The target was the DUF6630 family protein of Riemerella anatipestifer.

Target sequence: MHNGLTFNSDWKVDYDDLSQFISEEIQQEFTIKDKEMWQIAEKIEKESDFTMLNIDTQMDSYSLFICEKSEKERILEIARKLDFPIEAHF

Starting binder sequence: LNMKIELLKKLSKNKFRYRATLKDMIVEFTLEFLPGKVILGGIYYTPDPKASDRDNYIAALLIISRVNILVKQEYPKSKILVSEIKKKQ

The two are predicted to dock like this:
């Protein structure tokens, strides 16, 4: 059983909670030094086999999805077919 | 996003079975409401025979991720625990 599939937060992100979510998803310890989402996403890709995707909540909030790099393009393609609002940039 | 969520059955006072439909993809799941948490479990997708097993699983994963967002929006103080996503046989 997982601690949710996405990290969901308002715009005031608790970075300890985000750090725990990322660590669980990539199955290794992950420490956040940067506070911009694009910087955190870049670090995930640099330090792991994973990437972080952004689900548009249509609100002032974050819904973050982590997947393996090898699955990124396929996930984006299937999302496009479903009209599912997920993207690879922040 | 044109995802439809239908209540299928009330299993108990705090446990409900649902179906989510997005395009041709159908996923059934259960929400169990407990103090401070929601268990999103019993997750089964109906495979689309026109798609690979991997593609079906990815579609189900996206649909369940949206359900997770909706539950978090309605119950922001609750932890959401998500079970394994399985193929309906």
């Amino acid at each position: 059983m997982h601690n949710g599939l996405t990290f969901n937060s308002d715009w005031k992100v608790d970075y300890d909670d985000l750090s725990q979510f990322i660590s669980e998803e990539i199955q290794q310890e992950f420490t956040i030094k940067d506070k911009e989402m694009w910087q955190i996403a870049e670090k995930i890709e640099k330090e792991s086999d994973f990437t972080m995707l952004n689900i548009d909540t249509q609100m002032d909030s974050y819904s973050l999805f982590i997947c393996e790099k090898s699955e990124k393009e396929r996930i984006l393609e299937i999302a496009r077919k479903l009209d599912f609002p997920i993207e690879a940039h922040f | 996003l044109n995802m439809k969520i239908e209540l299928l059955k009330k299993l108990s006072k705090n446990k409900f079975r649902y179906r989510a439909t997005l395009k041709d993809m159908i996923v059934e799941f259960t929400l169990e409401f407990l103090p401070g948490k929601v268990i999103l479990g019993g997750i089964y997708y109906t495979p689309d025979p026109k798609a690979s097993d991997r593609d079906n699983y990815i579609a189900a994963l996206l649909i369940i991720s949206r359900v997770n967002i909706l539950v978090k929006q309605e119950y922001p103080k609750s932890k959401i625990l998500v079970s394994e996503i399985k193929k309906k046989q």

All structures and binding effects described here were computed rather than measured.

## Mutant 1: p.Gly41Pro

Gly41, in a binder loop, had no stable contact with the target. Predicted engagement of the target by the p.Gly41Pro variant intensified, and it became the template, the design on which further changes were made. Pro41 made no stable contact either, and binder Asn68 lost its hydrogen bond to target Thr6. The contacts did not explain the gain, though proline may have stiffened the loop.

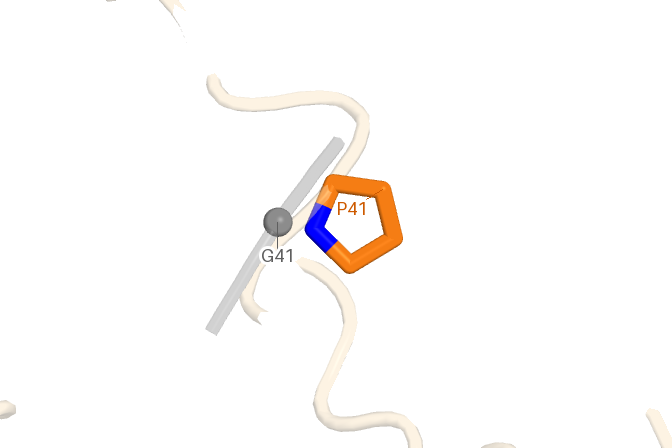
The p.Gly41Pro site, with old side chains gray, new ones orange and target residues blue in the close-ups, though none of the target lies near enough to appear here. Only one of the repeated predictions is pictured each time, with dashes for its possible hydrogen bonds; some don't hold up in repeat predictions, and the text doesn't count them.

## Mutant 2: p.Tyr57Ser

Tyr57, in the binder's helix, only grazed target Met1, His2 and Asn3. The binder bearing p.Tyr57Ser was predicted to engage the target about as tightly as the template, which was retained. Ser57 had no lasting contact, suggesting that the ring had contributed little.

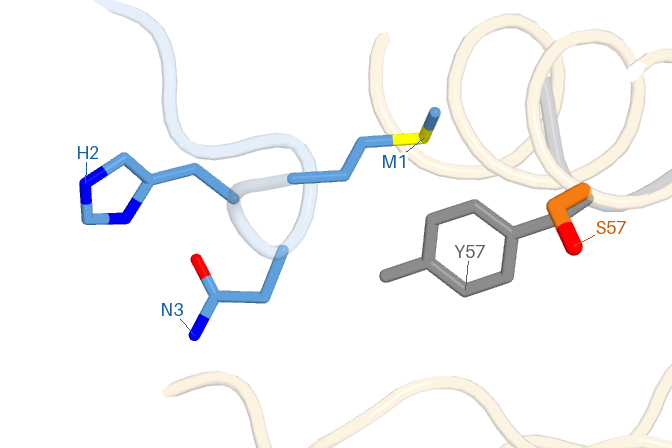
The p.Tyr57Ser change beside target Met1, His2 and Asn3.

## Mutant 3: p.Asn68Glu

The binder's helical Asn68 hydrogen-bonded to the backbone of target Gly4. The p.Asn68Glu change increased predicted affinity and was carried forward. Glu68 packed against target Gly4 and Leu5 and hydrogen-bonded to the backbone of Leu5 and Thr6, as well as to the Thr6 side chain. Its longer reach and carboxylate probably suited the donors of this loop, outweighing the packing lost between binder Leu61 and target Phe65 and between binder Val82 and target Leu5.

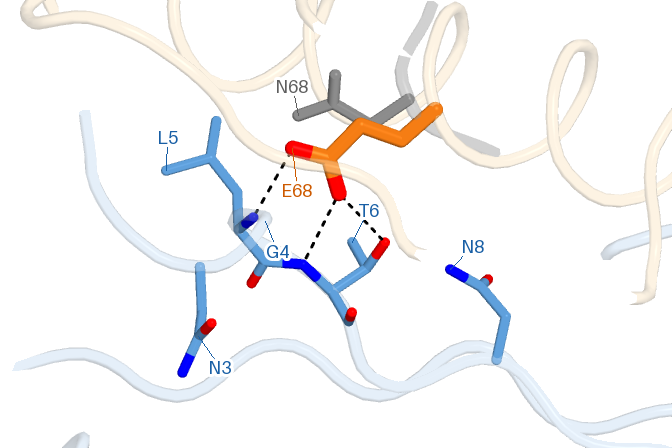
The p.Asn68Glu change with target Gly4, Leu5 and Thr6.

## Mutant 4: p.Leu62His + p.Ile69Glu

In the binder's helix, Leu62 rested on target Ile78, Ala79 and Phe84, and Ile69 on target Ile55 and Ser63. Modelled binding under p.Leu62His + p.Ile69Glu was severely impaired, and the pair was discarded. The binder adopted a different pose, with His62 against target Cys67 and hydrogen-bonded to target Glu71, while Glu69 brushed target Arg74. Polar groups probably suited the original, largely hydrophobic sites poorly, but neither change was tested alone.

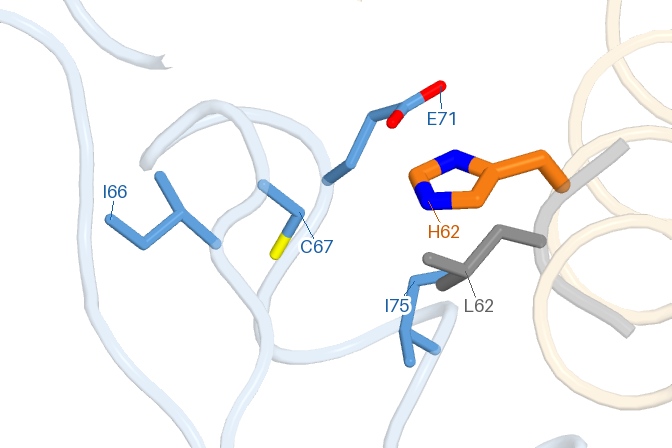
The p.Leu62His change near target Ile66, Cys67, Glu71 and Ile75, with the old binder superimposed on the new pose.

## Mutant 5: p.Met25Gln

Met25, on a binder strand, made no persistent target contact. Computed engagement by the p.Met25Gln variant was essentially unchanged, so the template stood. Gln25 just reached target Leu82 and seemed too peripheral to matter. Elsewhere, binder Val82 regained target Leu5, while binder Gln73 left target Met59.

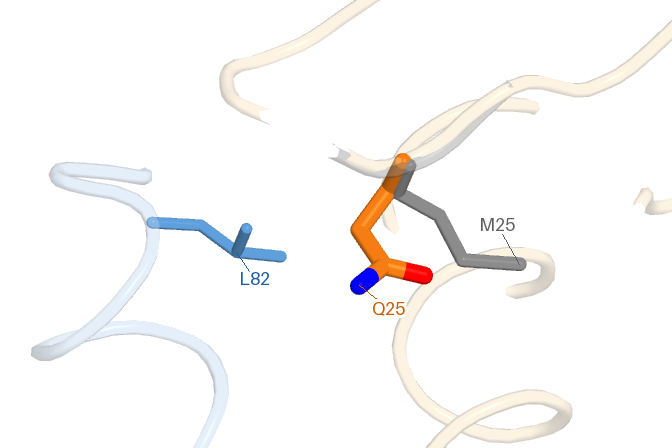
The p.Met25Gln change beside target Leu82.

## Mutant 6: p.Leu61Lys + p.Arg66Gln

Along the binder's helix, Leu61 lay against target Leu5 and Arg66 against target Phe84. The binder bearing p.Leu61Lys + p.Arg66Gln was predicted to engage the target more tightly than the template and replaced it. Both new residues kept the same partners, presumably through their aliphatic stems. Binder Ile69 gained target Thr57, while binder Leu62 and Gln73 lost target Ile78 and Met59, respectively. The helix may have settled differently, but the benefit could not be assigned to either change.

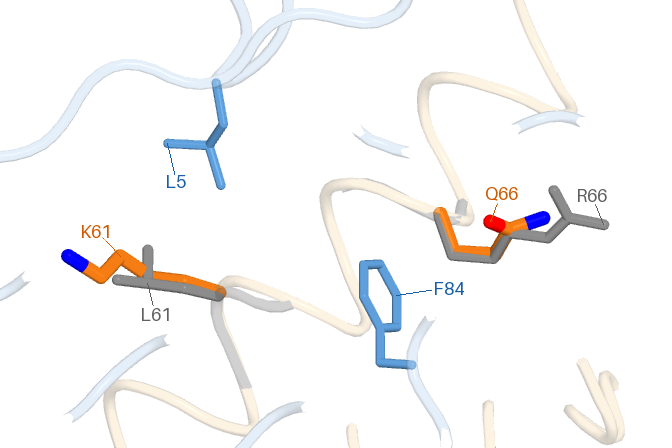
The p.Leu61Lys + p.Arg66Gln changes with target Leu5 and Phe84.

## Mutant 7: p.Ala59Asn + p.Ile69Trp

In the binder's helix, Ala59 skimmed target Ile78 and Leu82, while Ile69 sat on target Ile55, Thr57 and Ser63. Together, p.Ala59Asn + p.Ile69Trp decreased predicted affinity and were rejected. Asn59 remained marginal, whereas Trp69 lay on target Thr57 and Met59, having left Ile55 and Ser63. The indole may have been too bulky for the isoleucine's site, although a cost from Asn59 could not be excluded.

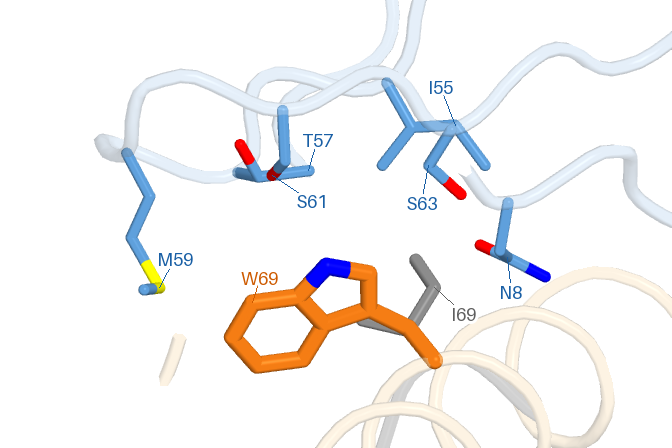
The p.Ile69Trp change among target Ile55, Thr57, Met59 and Ser63.

## Mutant 8: p.Lys72His

The binder's helical Lys72 leaned on target Asn8. Predicted binding under p.Lys72His was largely preserved, and the template was kept. His72 met the same residue, so this contact apparently did not require lysine's charge or length.

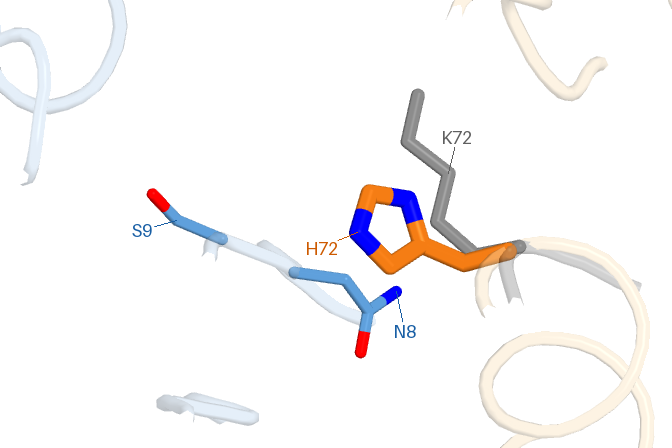
The p.Lys72His change near target Asn8 and Ser9.

## Mutant 9: p.Leu22Phe

Leu22, on a binder strand, packed against target Leu82. Modelled engagement by the p.Leu22Phe variant waned, and the change was dropped. Phe22 still touched target Leu82, but the neighboring binder Lys23 lost its salt bridge to target Asp83. The larger, rigid ring may have disturbed the local fit without reaching a new partner.

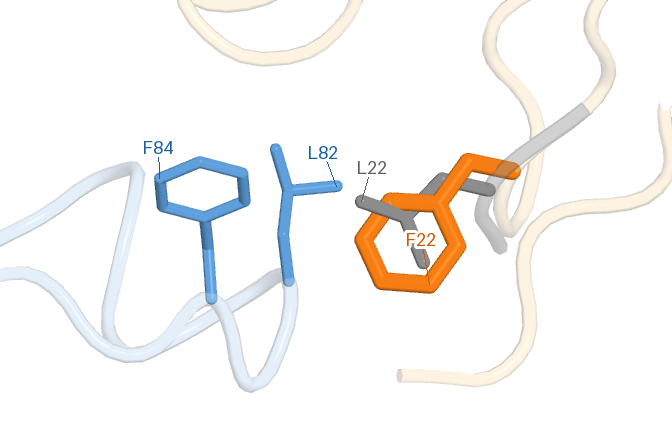
The p.Leu22Phe change with target Leu82 and Phe84.

## Mutant 10: p.Leu22Met + p.Glu68Leu

Binder Leu22 contacted target Leu82, and binder Glu68 held target Gly4 to Thr6 through packing and hydrogen bonds. The binder bearing p.Leu22Met + p.Glu68Leu was expected to engage the target less tightly than the template and was set aside.

Met22 reached both target Leu82 and Phe84, while Leu68 kept the packing on target Gly4 and Leu5 but none of the hydrogen bonds. Binder Lys61 gained target Phe65, binder Leu62 gained target Ile78 and Leu82, and binder Gln66 lost target Phe84. The added packing plausibly failed to repay the missing hydrogen bonds, though the two changes were not separated.

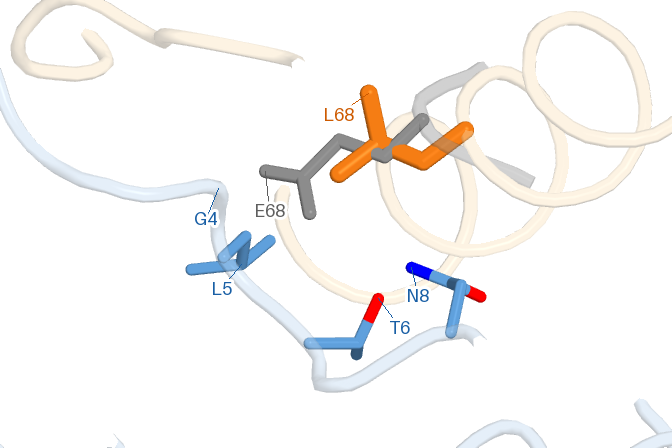
The p.Glu68Leu change with target Gly4, Leu5, Thr6 and Asn8.

## Mutant 11: p.Glu68Ser

In the template, Glu68 was hydrogen-bonded to target Leu5 and Thr6 and packed on target Gly4 and Leu5. On its own, p.Glu68Ser decreased computed affinity and was not kept. Ser68 made no stable contact, and binder Ile69 lost target Thr57. Taken with the asparagine and leucine variants, this suggested that the position needed both reach and a hydrogen-bond acceptor.

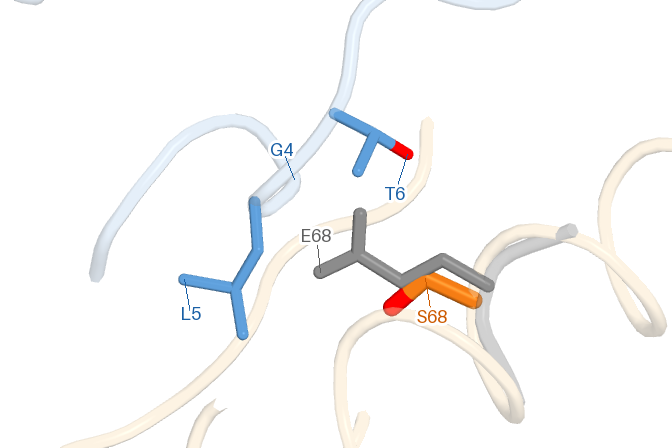
The p.Glu68Ser change facing target Gly4, Leu5 and Thr6.

## Mutant 12: p.Ser65Gln

Ser65, in the binder's helix, lightly touched target Leu5, Thr6, Ile55 and Phe65. Predicted binding under p.Ser65Gln stayed about level, leaving the template in place. Gln65 packed against all of these, but binder Lys61 lost target Leu5. That loss, or the cost of burying an amide, may have offset the fuller packing.

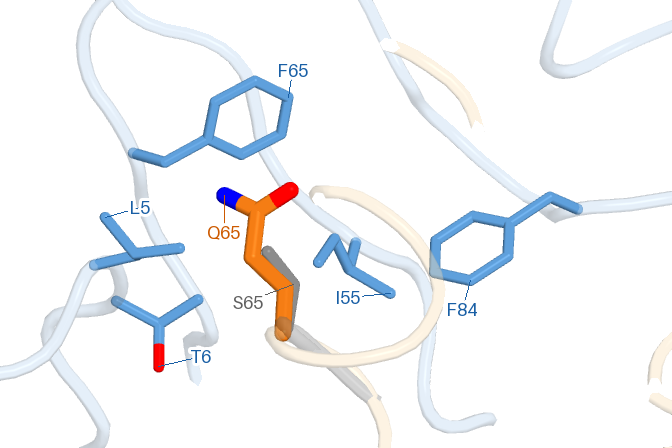
The p.Ser65Gln change among target Leu5, Thr6, Ile55 and Phe65.

## Mutant 13: p.Glu84Pro

Glu84, in a binder loop, made only glancing contact with target His2. Computed engagement by the p.Glu84Pro variant persisted much as before, and the change was not adopted. Pro84 settled against His2, but packing so near the target's terminus was probably worth little.

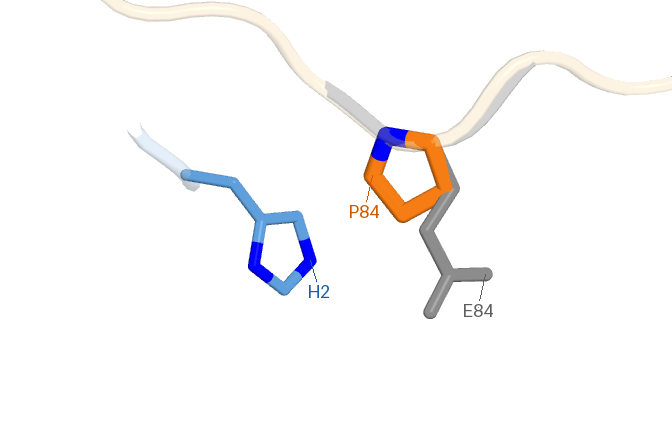
The p.Glu84Pro change beside target His2.

## Mutant 14: p.Lys61Met

Binder Lys61 rested on target Leu5. The binder bearing p.Lys61Met was predicted to engage the target about as tightly as the template, which remained in use. Met61 packed on target Phe65 instead, while binder Lys23 and Leu62 gained packing on target Asp83 and Ile78, respectively. Exchanging one hydrophobic partner for another seemed neutral, and the positive charge dispensable.

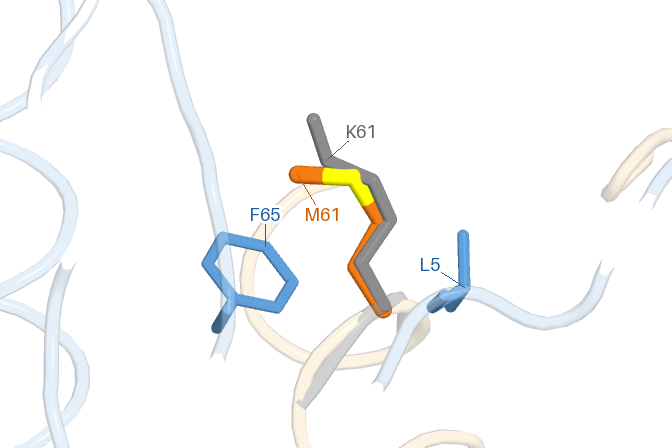
The p.Lys61Met change with target Leu5 and Phe65.

## Mutant 15: p.Ile80Met

Ile80, on a binder strand, shared a backbone hydrogen bond with target Gly4. The p.Ile80Met change did not appreciably alter predicted affinity and was not carried forward. Met80 lost that bond and only brushed target His2 and Asn3. New packing between binder Val82 and target His2 may have compensated.

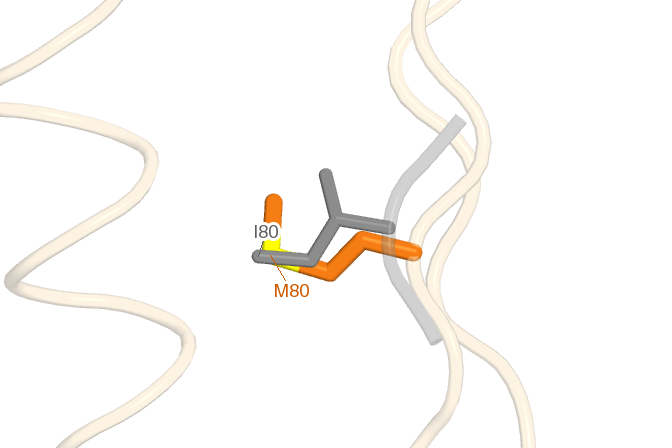
The p.Ile80Met change, with no target residue near enough to be drawn.

## Mutant 16: p.Lys23Ser

Lys23, in a binder loop, packed on target Leu82 and formed a salt bridge with target Asp83. Modelled binding under p.Lys23Ser was broadly preserved, and the template stood. Ser23 lacked the bridge and scarcely reached Leu82. The ion pair thus appeared expendable, so its loss alone was unlikely to explain the p.Leu22Phe result.

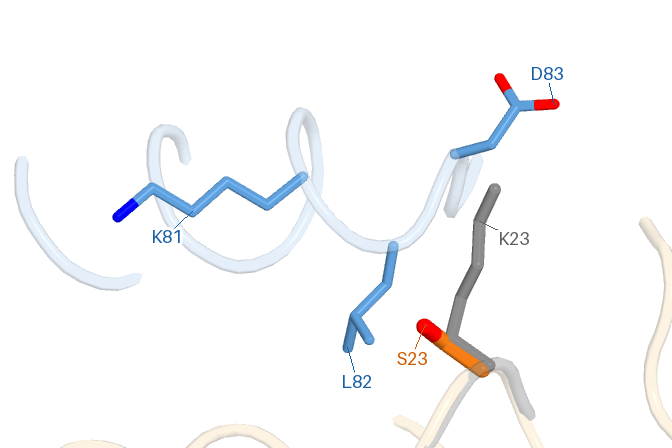
The p.Lys23Ser change near target Lys81, Leu82 and Asp83.

## Mutant 17: p.Leu81Phe

Leu81, on a binder strand, by now only skirted target Met1, His2 and Asn3. Predicted engagement by the p.Leu81Phe variant held roughly steady, so leucine was retained. Phe81 extended these faint contacts to target Gly4 but apparently found no pocket to fill. Binder Lys23 gained packing on target Asp83, and binder Ile69 lost target Thr57.

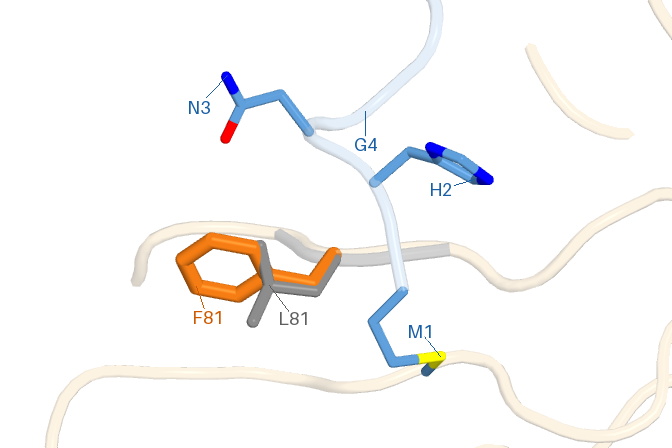
The p.Leu81Phe change alongside target Met1, His2, Asn3 and Gly4.

## Mutant 18: p.Lys61Glu

The template's Lys61 lay against target Leu5. The binder bearing p.Lys61Glu was expected to engage the target about as tightly as the template and did not replace it. Glu61 kept the same contact despite its opposite charge. As with methionine, the aliphatic part of the side chain seemed sufficient.

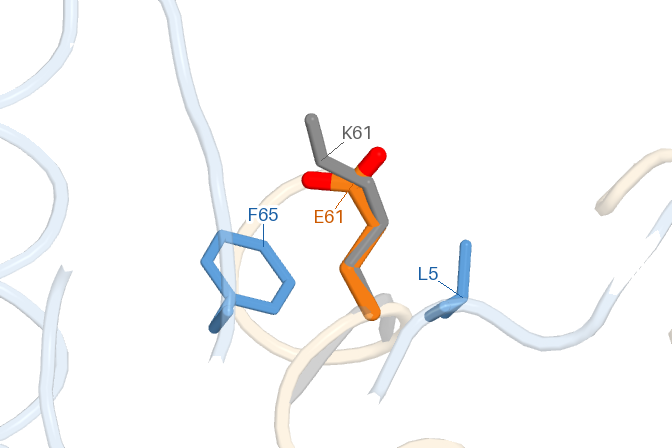
The p.Lys61Glu change near target Leu5 and Phe65.

## Mutant 19: p.Arg54Lys

Arg54, in the binder's helix, formed a salt bridge with target Glu71 and packed against target Arg74. The p.Arg54Lys change left computed affinity much the same and was not adopted. Lys54 kept only a slight touch on Glu71. The bridge probably added little, as is common for ion pairs exposed to water.

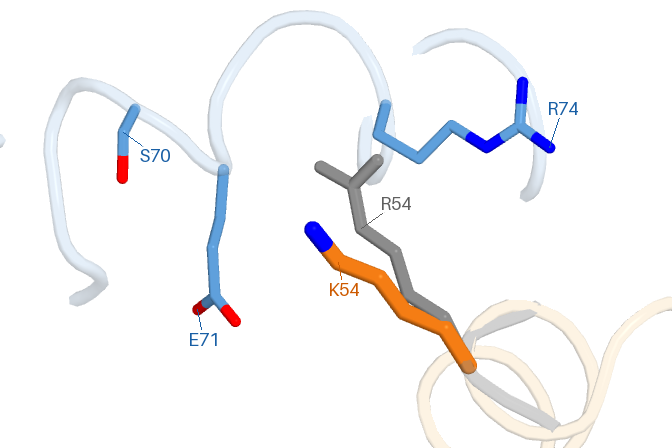
The p.Arg54Lys change with target Ser70, Glu71 and Arg74.

## What the predictions favored

The best design was mutant 6, carrying p.Gly41Pro + p.Leu61Lys + p.Arg66Gln + p.Asn68Glu. Its predicted binding was far better than that of the starting binder, and its interface was modelled with confidence.

Final binder sequence: LNMKIELLKKLSKNKFRYRATLKDMIVEFTLEFLPGKVILPGIYYTPDPKASDRDNYIAAKLIISQVEILVKQEYPKSKILVSEIKKKQ

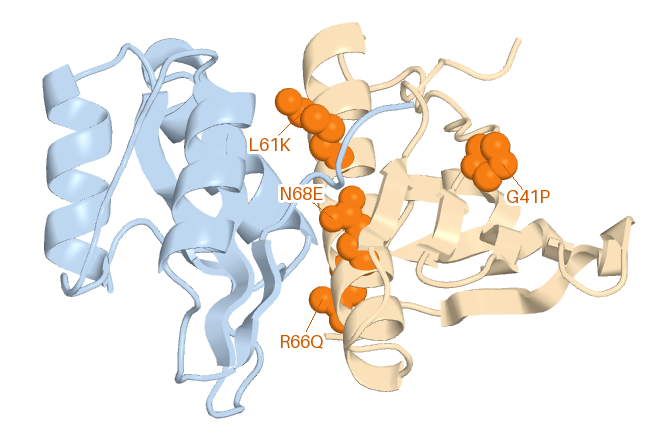
The final complex, with the target pale blue, the binder pale orange and side chains that differ from the start shown as orange spheres.

The predictions favored a binder helix that combined hydrophobic packing with a polar anchor, Glu68, long enough to hydrogen-bond to target Leu5 and Thr6. Aliphatic residues supplied the packing: Ile58 on target Arg74, Ile75 and Ile78, Leu62 on target Ala79 and Phe84, Ile64 on target Leu5, and Ile69 on target Ile55, Thr57 and Ser63. Outside the helix, binder Leu22 met target Leu82, and the backbones of binder Ile80 and Val82 paired with target Gly4 and His2. Binder Pro41 was favored without touching the target, and Gln66, on target Phe84, arrived only jointly with Lys61.

Binder position 61 accepted long side chains of either charge or none. The salt bridges from binder positions 23 and 54 were individually dispensable, while that from binder Asp55 to target Arg74 went untested. The predictions argued against a short side chain at binder position 68 and an aromatic ring at 22. On the weaker evidence of paired changes, they also disfavored a nonpolar residue at 68, a bulky one at 69, and polar replacements at 62 and 69.